Antibody substitutions against a CsbD-like domain-containing protein

The target is a CsbD-like domain-containing protein from Methanocella arvoryzae.

Target sequence: MFTIIWSTVLYISFILGDGENMGGIEKEVKGTAKEAMGKTREEVGKAAGRPGLEARGKAEKEAGKAVKEMGKVEEKVKRELK

Starting antibody Fv, with VH and VL each numbered sequentially: VH: QVQLVQSGAEVKKPGSSVKVSCKASGGNISFQVISWVRQAPGQGLEWMGWIFPFVEEQNYAQKFQGRVIITADESSNTAYMELNSLKSEDTAVYYCAKISVGADPKNPTALAAYFDIWGQGTMVTVSS VL: DIVLTQTPLSLPVSLGDQASISCRSSQSLLDSNGNSNLHWYLQKPGQSPKLLIYKASNRASGVPDRFSGSGSGTDFTLKISRVEAEDLGVYFCSQLLRPPQLTFGAGTKLELK

Predicted starting complex, target first:
């Protein structure tokens, strides 16, 4: 159960590195990472028959999607106002 | 070249709490997986928990569940470990350490994690 | 939970000796790609631990080639071909592959006879 969550943490940490390449898309990247964590927790909860963990994972996944979409919108608005 | 600098030594009474700080420099703590490890005098290393601020994830060793709180403040670039309900057995040096993740050049799909940068340690003494 | 067992706990040596330290894991540390996720640290007196070897056999940056790691799965060895004064201290093995616990061996103190 926690091995898959840990693997997701390691993967996100690896692709982020020191964060030098994010520039102005940090919120979009954060939303994507949080979505991935939520999806992993949802799948673990489903596979383990733990509806509380599954529901938390689903809620976290949807929150991550919302953060990602807000980041995309913010960047688009910034470009159009310039 | 992340460096981790911890707060100073503390003397505490049983039943109280301690909050140790771990300030990062040369890198943004948000992108780091920070772990807390302690070492009682003359003893080995004992893992307490980790935090990954970027995704707001933390995890605690079962022994410390309910007594430890690990947090990070991204604006001050500082991680914290708070240990509650202190006992004399909690007398130890407390370390923060950065976990590094790397791919093996021979097997680039494999990831390995290890502690690469350690803070200098914070002595916490619990005595009546 | 994964238990790492180090032997010996104390290793008296003379300078120039070869030293050999063992770490045994209660569970395999092989990942799906065949890598053994066992790491070695040296803690010199009064200092924080420092990484020596990662993934069983890879030397960290700046580590002299007199240090070598070997082993796979459950049984691991750290060797020092010729002990120098700067090598004295406590050696720890660790694993970070199998949460919820990140675990350490109890340590091996390398000390002068």
């Amino acid at each position: 159960m926690f091995t898959i969550i840990w693997s997701t943490v390691l993967y996100i940490s690896f692709i982020l590195g020191d964060g030098e390449n994010m520039g102005g898309i940090e919120k979009e990247v954060k939303g994507t990472a949080k979505e991935a964590m939520g999806k992993t927790r949802e799948e673990v909860g489903k596979a383990a028959g733990r509806p509380g963990l599954e529901a938390r994972g689903k809620a976290e996944k949807e929150a991550g999607k919302a953060v990602k979409e807000m980041g995309k919108v913010e960047e688009k608005v910034k470009r159009e106002l310039k | 070249q992340v460096q981790l600098v911890q707060s100073g030594a503390e003397v505490k009474k049983p039943g109280s709490s301690v909050k140790v700080s771990c300030k990062a420099s040369g890198g943004n703590i948000s992108f780091q997986v920070i772990s807390w490890v302690r070492q009682a005098p003359g003893q080995g290393l004992e893992w307490m928990g980790w935090i990954f601020p970027f995704v707001e994830e933390q995890n605690y060793a079962q022994k410390f569940q309910g007594r430890v709180i690990i947090t990070a403040d991204e604006s001050s670039n500082t991680a914290y470990m708070e240990l509650n309900s202190l006992k004399s057995e909690d007398t130890a040096v407390y370390y923060c350490a950065k976990i590094s993740v790397g791919a093996d050049p021979k097997n680039p799909t494999a990831l390995a994690a290890y502690f690469d940068i350690w803070g200098q340690g914070t002595m916490v003494t619990v005595s009546s | 939970d994964i238990v790492l067992t180090q032997t010996p706990l104390s290793l008296p040596v003379s300078l120039g000796d070869q030293a050999s330290i063992s770490c045994r894991s209660s569970q395999s540390l092989l990942d799906s790609n065949g890598n053994s996720n066992l790491h070695w640290y040296l803690q010199k007196p009064g200092q924080s631990p420092k990484l020596l070897i990662y993934k069983a056999s890879n030397r960290a940056s700046g580590v002299p080639d007199r240090f070598s790691g070997s082993g796979s799965g459950t049984d691991f060895t750290l060797k020092i071909s010729r002990v120098e004064a700067e090598d004295l201290g406590v050696y720890f093995c660790s694993q970070l592959l199998r949460p919820p616990q990140l675990t350490f061996g109890a340590g091996t103190k390398l000390e002068l006879k």

Every structure and outcome here is a model's prediction, and none has been checked by experiment.

1. Changing VH phenylalanine 52 to isoleucine is predicted to be severely damaging. In the starting design, this CDR-H2 ring lies against Val9, Ile12, Ser13 and Leu16 of a target helix. With isoleucine, no reliable binding pose emerges, suggesting that a smaller, branched side chain cannot replace the broad aromatic face. The starting design remains the current lead.

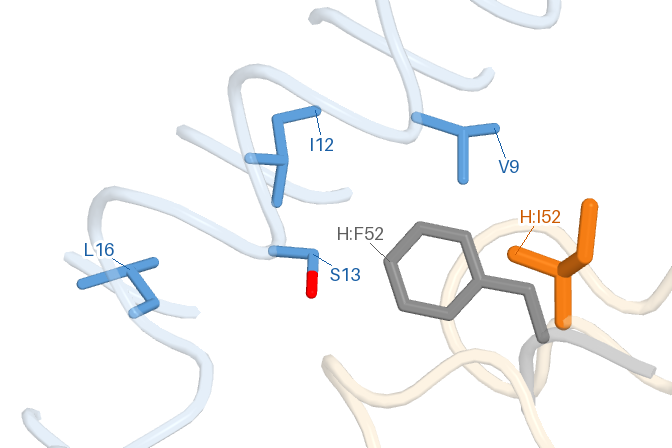
VH Phe52 to Ile, with the old side chain gray, the new one orange, and target Val9, Ile12, Ser13 and Leu16 blue. The close-ups each come from a single predicted structure, whose polar contacts are dashed; the description keeps to bonds found in a majority of the models.

2. VL proline 99 to glycine, with VL proline 100 to methionine, gives a better predicted binder. In CDR-L3, Gly99 gives up proline's packing on target Thr3 and Trp6, while Met100 settles against target Phe2, which proline only grazed. A longer, flexible nonpolar side chain plausibly suits that ring, although VH contacts shift too, and neither substitution can take sole credit. Both are carried forward.

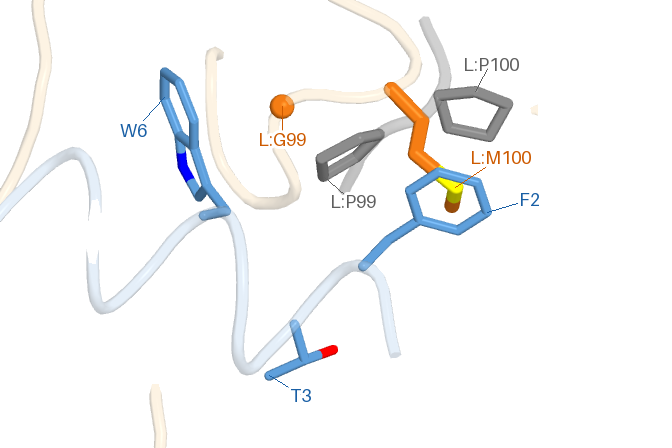
VL Pro99 to Gly and Pro100 to Met, beside target Phe2, Thr3 and Trp6.

3. VH phenylalanine 54 to tryptophan, with VH lysine 98 to arginine, is predicted to destabilize the complex greatly. Phe54 sits among target Ile12, Leu16, Glu26, Val29 and Lys30, and Lys98 forms a salt bridge with target Asp18. The variant cannot be placed with confidence. Either larger side chain might crowd its site, and both are dropped.

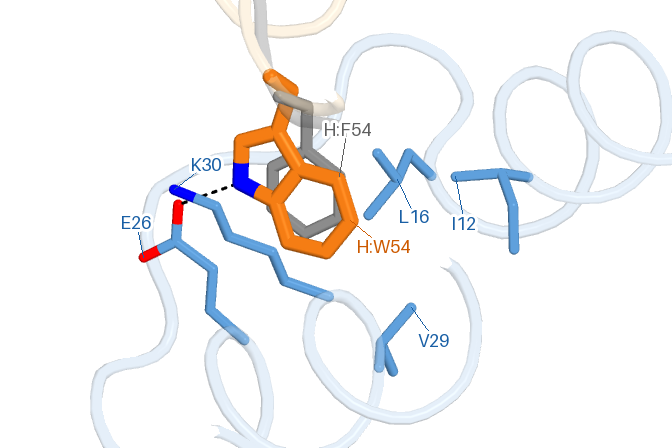
VH Phe54 to Trp, among target Ile12, Leu16, Glu26, Val29 and Lys30.

4. VH phenylalanine 31 to tyrosine, with VH valine 101 to proline, outperforms the current lead in silico. Tyr31, in CDR-H1, keeps an aromatic ring against target Leu16 and Gly19 and adds hydrogen bonds to target Glu26 and the Met22 backbone. Pro101, in CDR-H3, retains valine's contacts with target Leu10 and Phe14 and also reaches Ser13. The added hydroxyl and the broader packing may both contribute, and this variant becomes the lead.

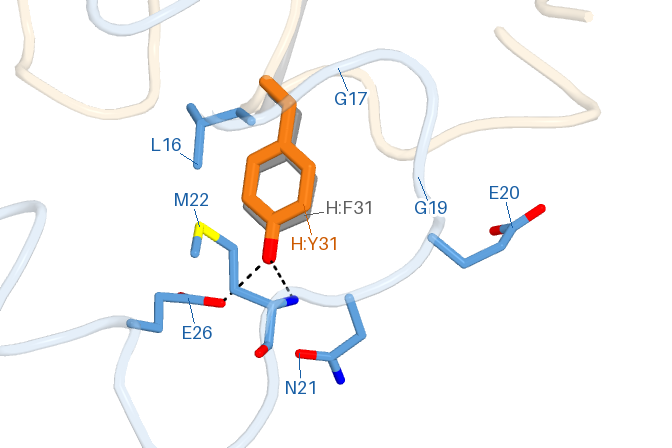
VH Phe31 to Tyr, with nearby target residues including Leu16, Gly19, Met22 and Glu26.

5. VH lysine 98 to asparagine is expected to hurt badly. Lysine, at the base of CDR-H3, pairs with Asp18 in a target loop, and the variant has no dependable pose. Short, neutral asparagine cannot form that salt bridge. Since the arginine variant also fared poorly, lysine's shape may matter along with its charge, so it stays.

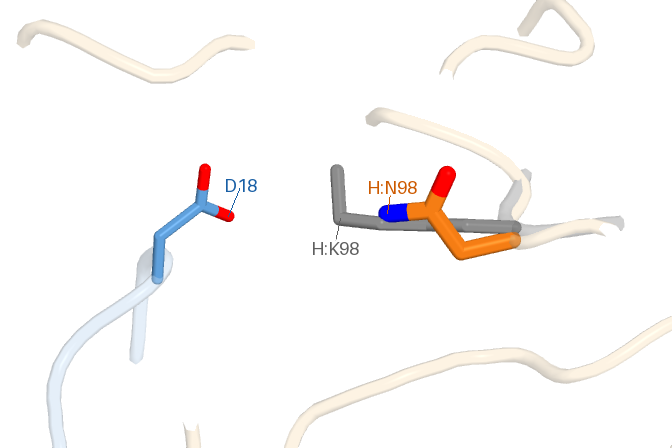
VH Lys98 to Asn, laid onto the earlier design's pose near target Asp18.

6. VL arginine 98 to leucine is predicted to be tolerated, with no real change. This CDR-L3 arginine only brushes target Phe2 and Trp6, and leucine is just as loosely engaged with those residues and Thr3. The position seems to contribute little, and the lead is unchanged.

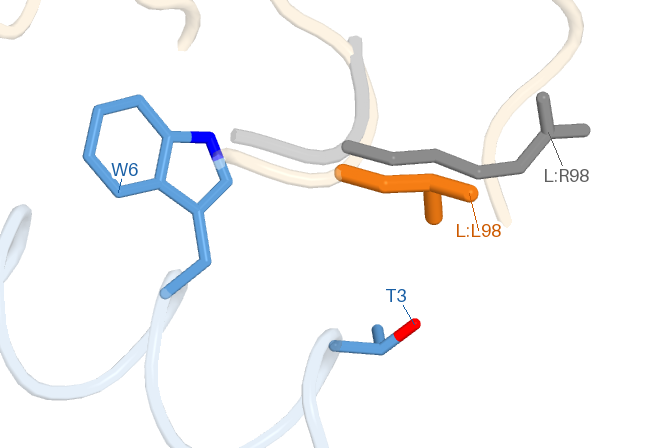
VL Arg98 to Leu, near target Thr3 and Trp6.

7. VH aspartate 104 to threonine, with VL arginine 98 to glycine, performs about as well as the lead in silico. Asp104 has no steady target contact, Thr104 merely skims target Phe14, and Gly98 remains peripheral. Elsewhere, VH Pro108 gains contact with target Phe14 while VH Trp50 loses target Val9, changes that may cancel. Neither substitution is kept.

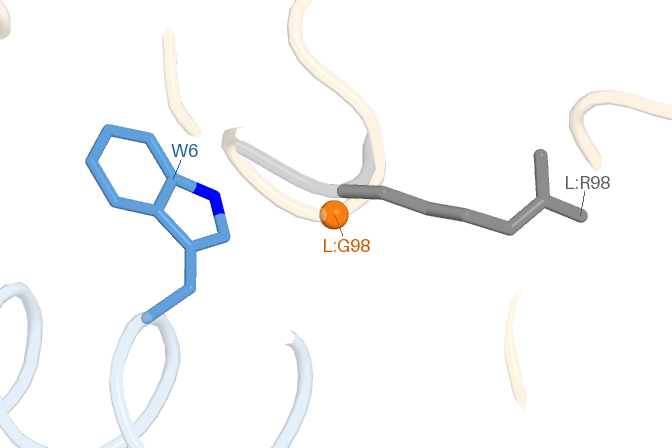
VL Arg98 to Gly, near target Trp6.

8. VH phenylalanine 54 to valine is predicted to be advantageous. Of the ring's contacts with target Ile12, Leu16, Glu26, Val29 and Lys30, valine keeps only Lys30. However, VH Asn28 and Gln32 now hydrogen bond to the backbone of target Asp18. One reading is that removing bulk lets CDR-H1 sit better against the target loop, so a residue with many neighbors need not be the best fit. Val54 joins the lead.

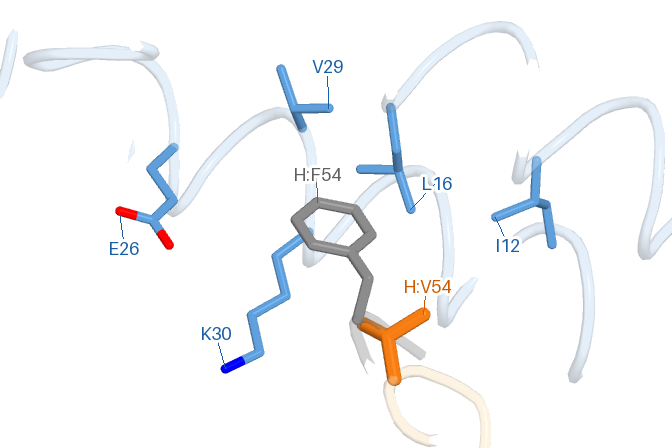
VH Phe54 to Val, with target Ile12, Leu16, Glu26, Val29 and Lys30.

9. VH asparagine 28 to glycine, valine 54 to aspartate and lysine 98 to glutamine together make a far poorer predicted binder. In the lead, Asn28 shares a backbone hydrogen bond with target Asp18, Val54 rests on target Lys30, and Lys98 now only grazes target Asp18. No credible pose remains. Glycine may loosen CDR-H1, aspartate brings charge near nonpolar target residues, and replacing Lys98 has been costly before. The causes cannot be separated, and the lead stands.

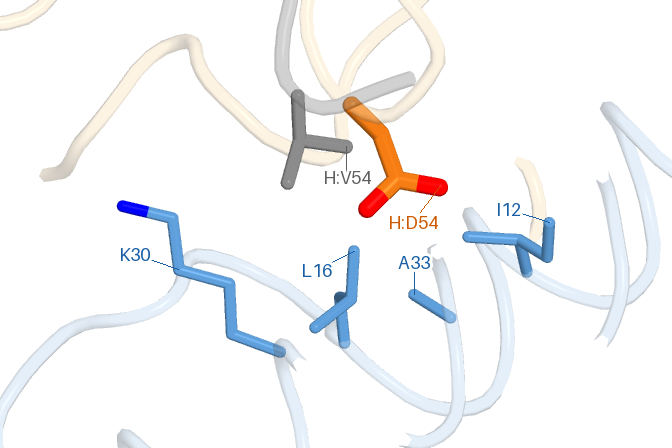
VH Val54 to Asp, laid onto the earlier design's pose beside target Ile12, Leu16, Lys30 and Ala33.

10. VH asparagine 28 to threonine, alanine 103 to glutamine and leucine 111 to tryptophan are jointly predicted to stabilize the complex. Their target partners stay the same: Thr28 keeps the backbone bond to Asp18, Gln103 lies on Phe14, and Trp111 covers Leu10, Tyr11 and Phe14. The larger CDR-H3 side chains may bury this hydrophobic patch more fully, though the contacts single out no substitution. All three are carried forward.

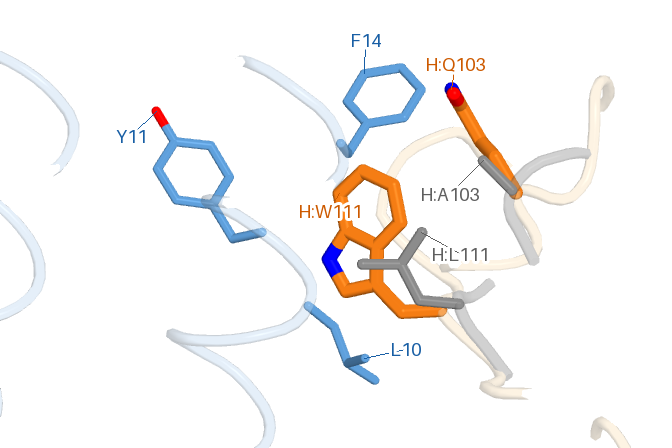
VH Leu111 to Trp and Ala103 to Gln, beside target Leu10, Tyr11 and Phe14.

11. A variant combining VH tyrosine 31 to phenylalanine, phenylalanine 52 to asparagine and valine 54 to proline underperforms sharply in silico. It removes the hydroxyl that can bond to target Glu26, the ring on target Val9, Ile12 and Ser13, and the valine on target Lys30. Its placement becomes uncertain. Losing Phe52 is a likely cause, given the isoleucine result, but the other substitutions may add to it. None is retained.

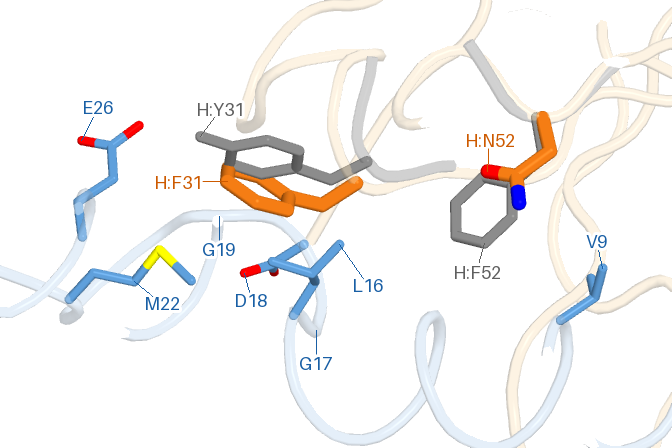
VH Tyr31 to Phe and Phe52 to Asn, laid onto the earlier design's pose, with target residues including Val9, Leu16 and Glu26.

12. VH tyrosine 31 to glutamate, with VL glycine 99 to phenylalanine, is predicted to be highly damaging. Tyr31 contacts target Leu16, Gly19, Met22, Glu26 and Lys30, whereas Gly99 hardly meets target Trp6. The variant yields no trustworthy pose. Glutamate could be repelled by target Glu26, and phenylalanine may not fit where glycine sits. The lead is unchanged.

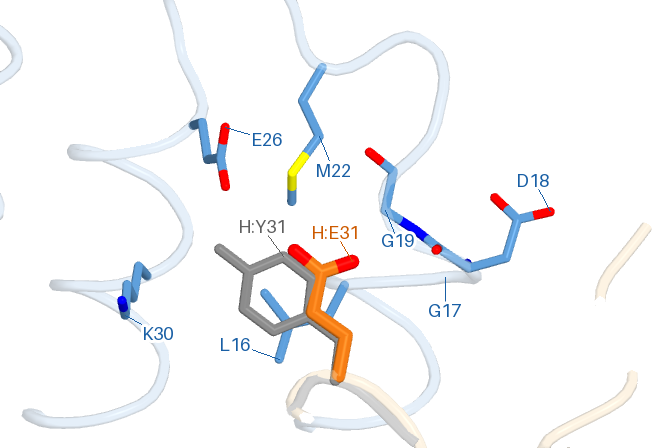
VH Tyr31 to Glu, laid onto the earlier design's pose, with target residues including Leu16, Asp18, Met22 and Glu26.

13. VH alanine 112 to phenylalanine, with VL arginine 98 to leucine, is expected to hurt a great deal. Before and after, VH position 112 only skims target Leu10 and VL position 98 only skims target Trp6. VH Tyr31 loses target Lys30, but the contacts do not explain so large a drop. Because Leu98 was tolerated in an earlier lead, suspicion falls on Phe112, whose bulk may disturb CDR-H3. Both are discarded.

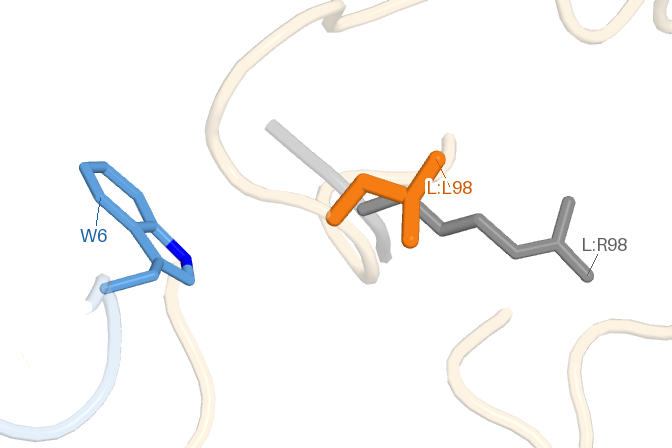
VL Arg98 to Leu, beside target Trp6.

14. VH proline 101 to valine, VH tryptophan 111 to leucine and VL leucine 96 to aspartate give a poorer predicted binder. Val101 loses target Ser13, while Leu111 touches the same residues as tryptophan with a smaller surface. VL Asp96 lacks leucine's backbone hydrogen bond to target Trp6, and VH Ile99 also leaves that ring. Thinner packing and a charge near Trp6 could each contribute, and the lead holds.

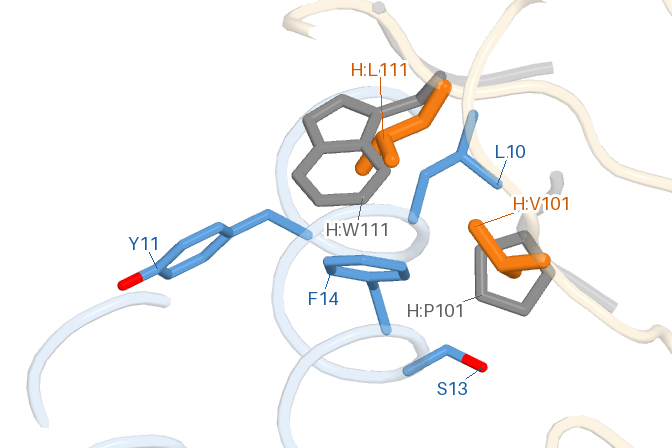
VH Trp111 to Leu and Pro101 to Val, with target Leu10, Tyr11, Ser13 and Phe14.

15. VL leucine 97 to phenylalanine, with VL arginine 98 to glutamine, is predicted to leave binding essentially unchanged. Leu97 hydrogen bonds through its backbone to target Trp6, whereas Phe97 makes no lasting target contact. Gln98, like arginine, stays at the fringe. That particular hydrogen bond appears dispensable, but with no gain, neither substitution is adopted.

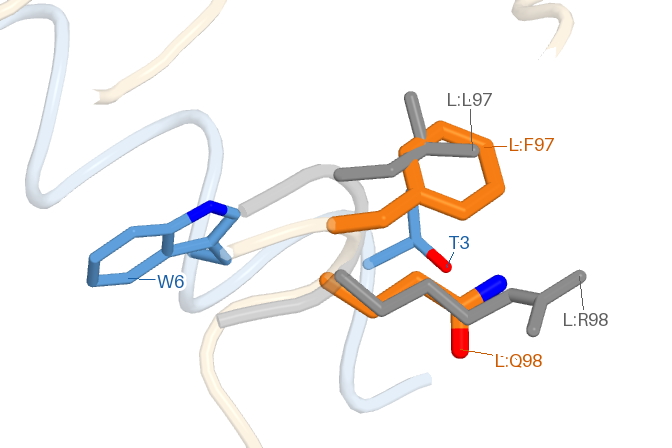
VL Arg98 to Gln and Leu97 to Phe, near target Thr3 and Trp6.

16. VH threonine 28 to isoleucine, with VL arginine 98 to glutamate, underperforms in silico. Ile28 preserves the backbone bond to target Asp18 and adds contact with Gly19, but VH Tyr31 loses its packing on target Glu26. VL Glu98 remains marginal. The disturbance at Tyr31 or the reversed charge could be responsible, and the contacts do not settle which. The lead stays.

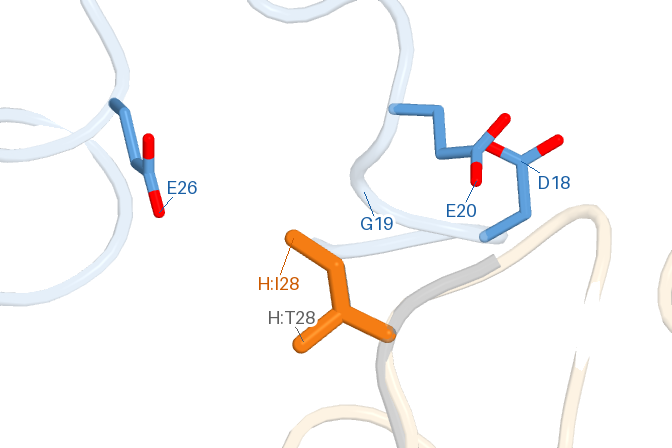
VH Thr28 to Ile, with target Asp18, Gly19, Glu20 and Glu26.

17. VH glycine 27 to arginine is predicted to destabilize the complex. Glycine only brushes target Asp18 and Glu20, while arginine packs against both and forms a salt bridge with Glu20. Yet VH Val2 loses contact with target Asp18, and VH Thr28 and Gln32 lose hydrogen bonds to the target backbone at Asp18 and Gly17, respectively. The new charge pair apparently costs more in loop fit than it returns, so glycine stays.

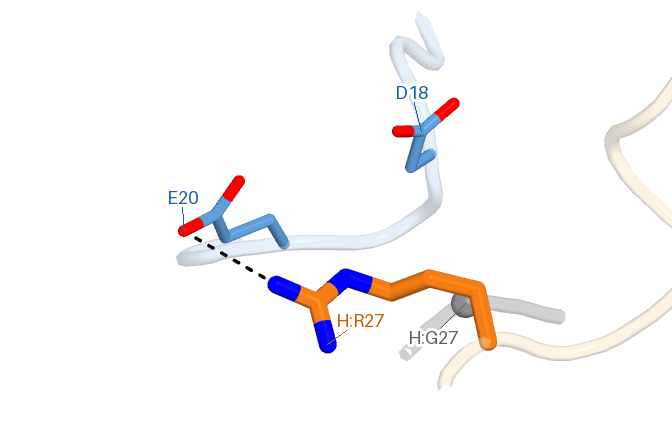
VH Gly27 to Arg, beside target Asp18 and Glu20.

The best design overall is variant 10, a far better predicted binder than the start, with a confidently modelled interface. It carries VH Thr28, Tyr31, Val54, Pro101, Gln103 and Trp111, and VL Gly99 and Met100.

Final sequence: VH: QVQLVQSGAEVKKPGSSVKVSCKASGGTISYQVISWVRQAPGQGLEWMGWIFPVVEEQNYAQKFQGRVIITADESSNTAYMELNSLKSEDTAVYYCAKISPGQDPKNPTAWAAYFDIWGQGTMVTVSS VL: DIVLTQTPLSLPVSLGDQASISCRSSQSLLDSNGNSNLHWYLQKPGQSPKLLIYKASNRASGVPDRFSGSGSGTDFTLKISRVEAEDLGVYFCSQLLRGMQLTFGAGTKLELK

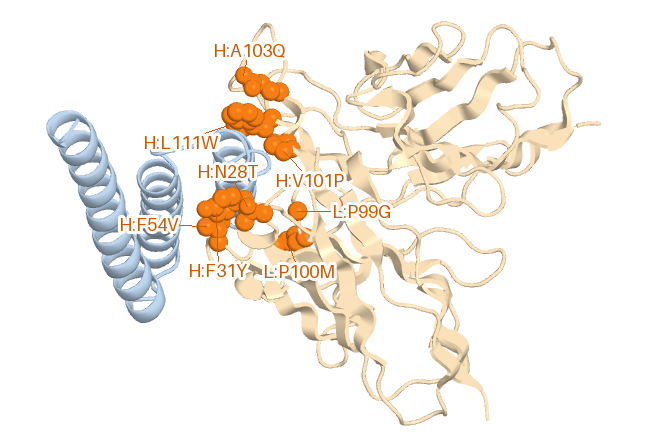
The final complex, with the target pale blue, the antibody pale orange, and side chains that differ from the start as orange spheres.

For this target, the predictions favor broad, largely nonpolar cover of the N-terminal helix. Aromatic VH Phe52 covers target Val9, Ile12 and Ser13, while VH Trp50 and Ile99 and the VL Leu96 backbone hold target Trp6. VH Pro101, Gln103 and Trp111 gather around target Phe14, and VL Met100 meets target Phe2.

Beyond that helix, they favor well-placed polar contacts. VH Thr28 and Gln32 bond to the target's loop backbone, VH Tyr31 offers a ring and a hydroxyl to target Glu26, and VH Glu57, never varied here, pairs with target Arg41. VH position 54 does best with compact valine, and VH position 98 with its lysine. VL position 98 accepts varied uncharged residues without gain.

The predictions argue against losing the ring at VH 52 or placing arginine at VH 27. Less firmly, since these substitutions came in combination, they discourage bulk at VH 112 and VL 99 and acidic residues at VH 31, VH 54 and VL 96.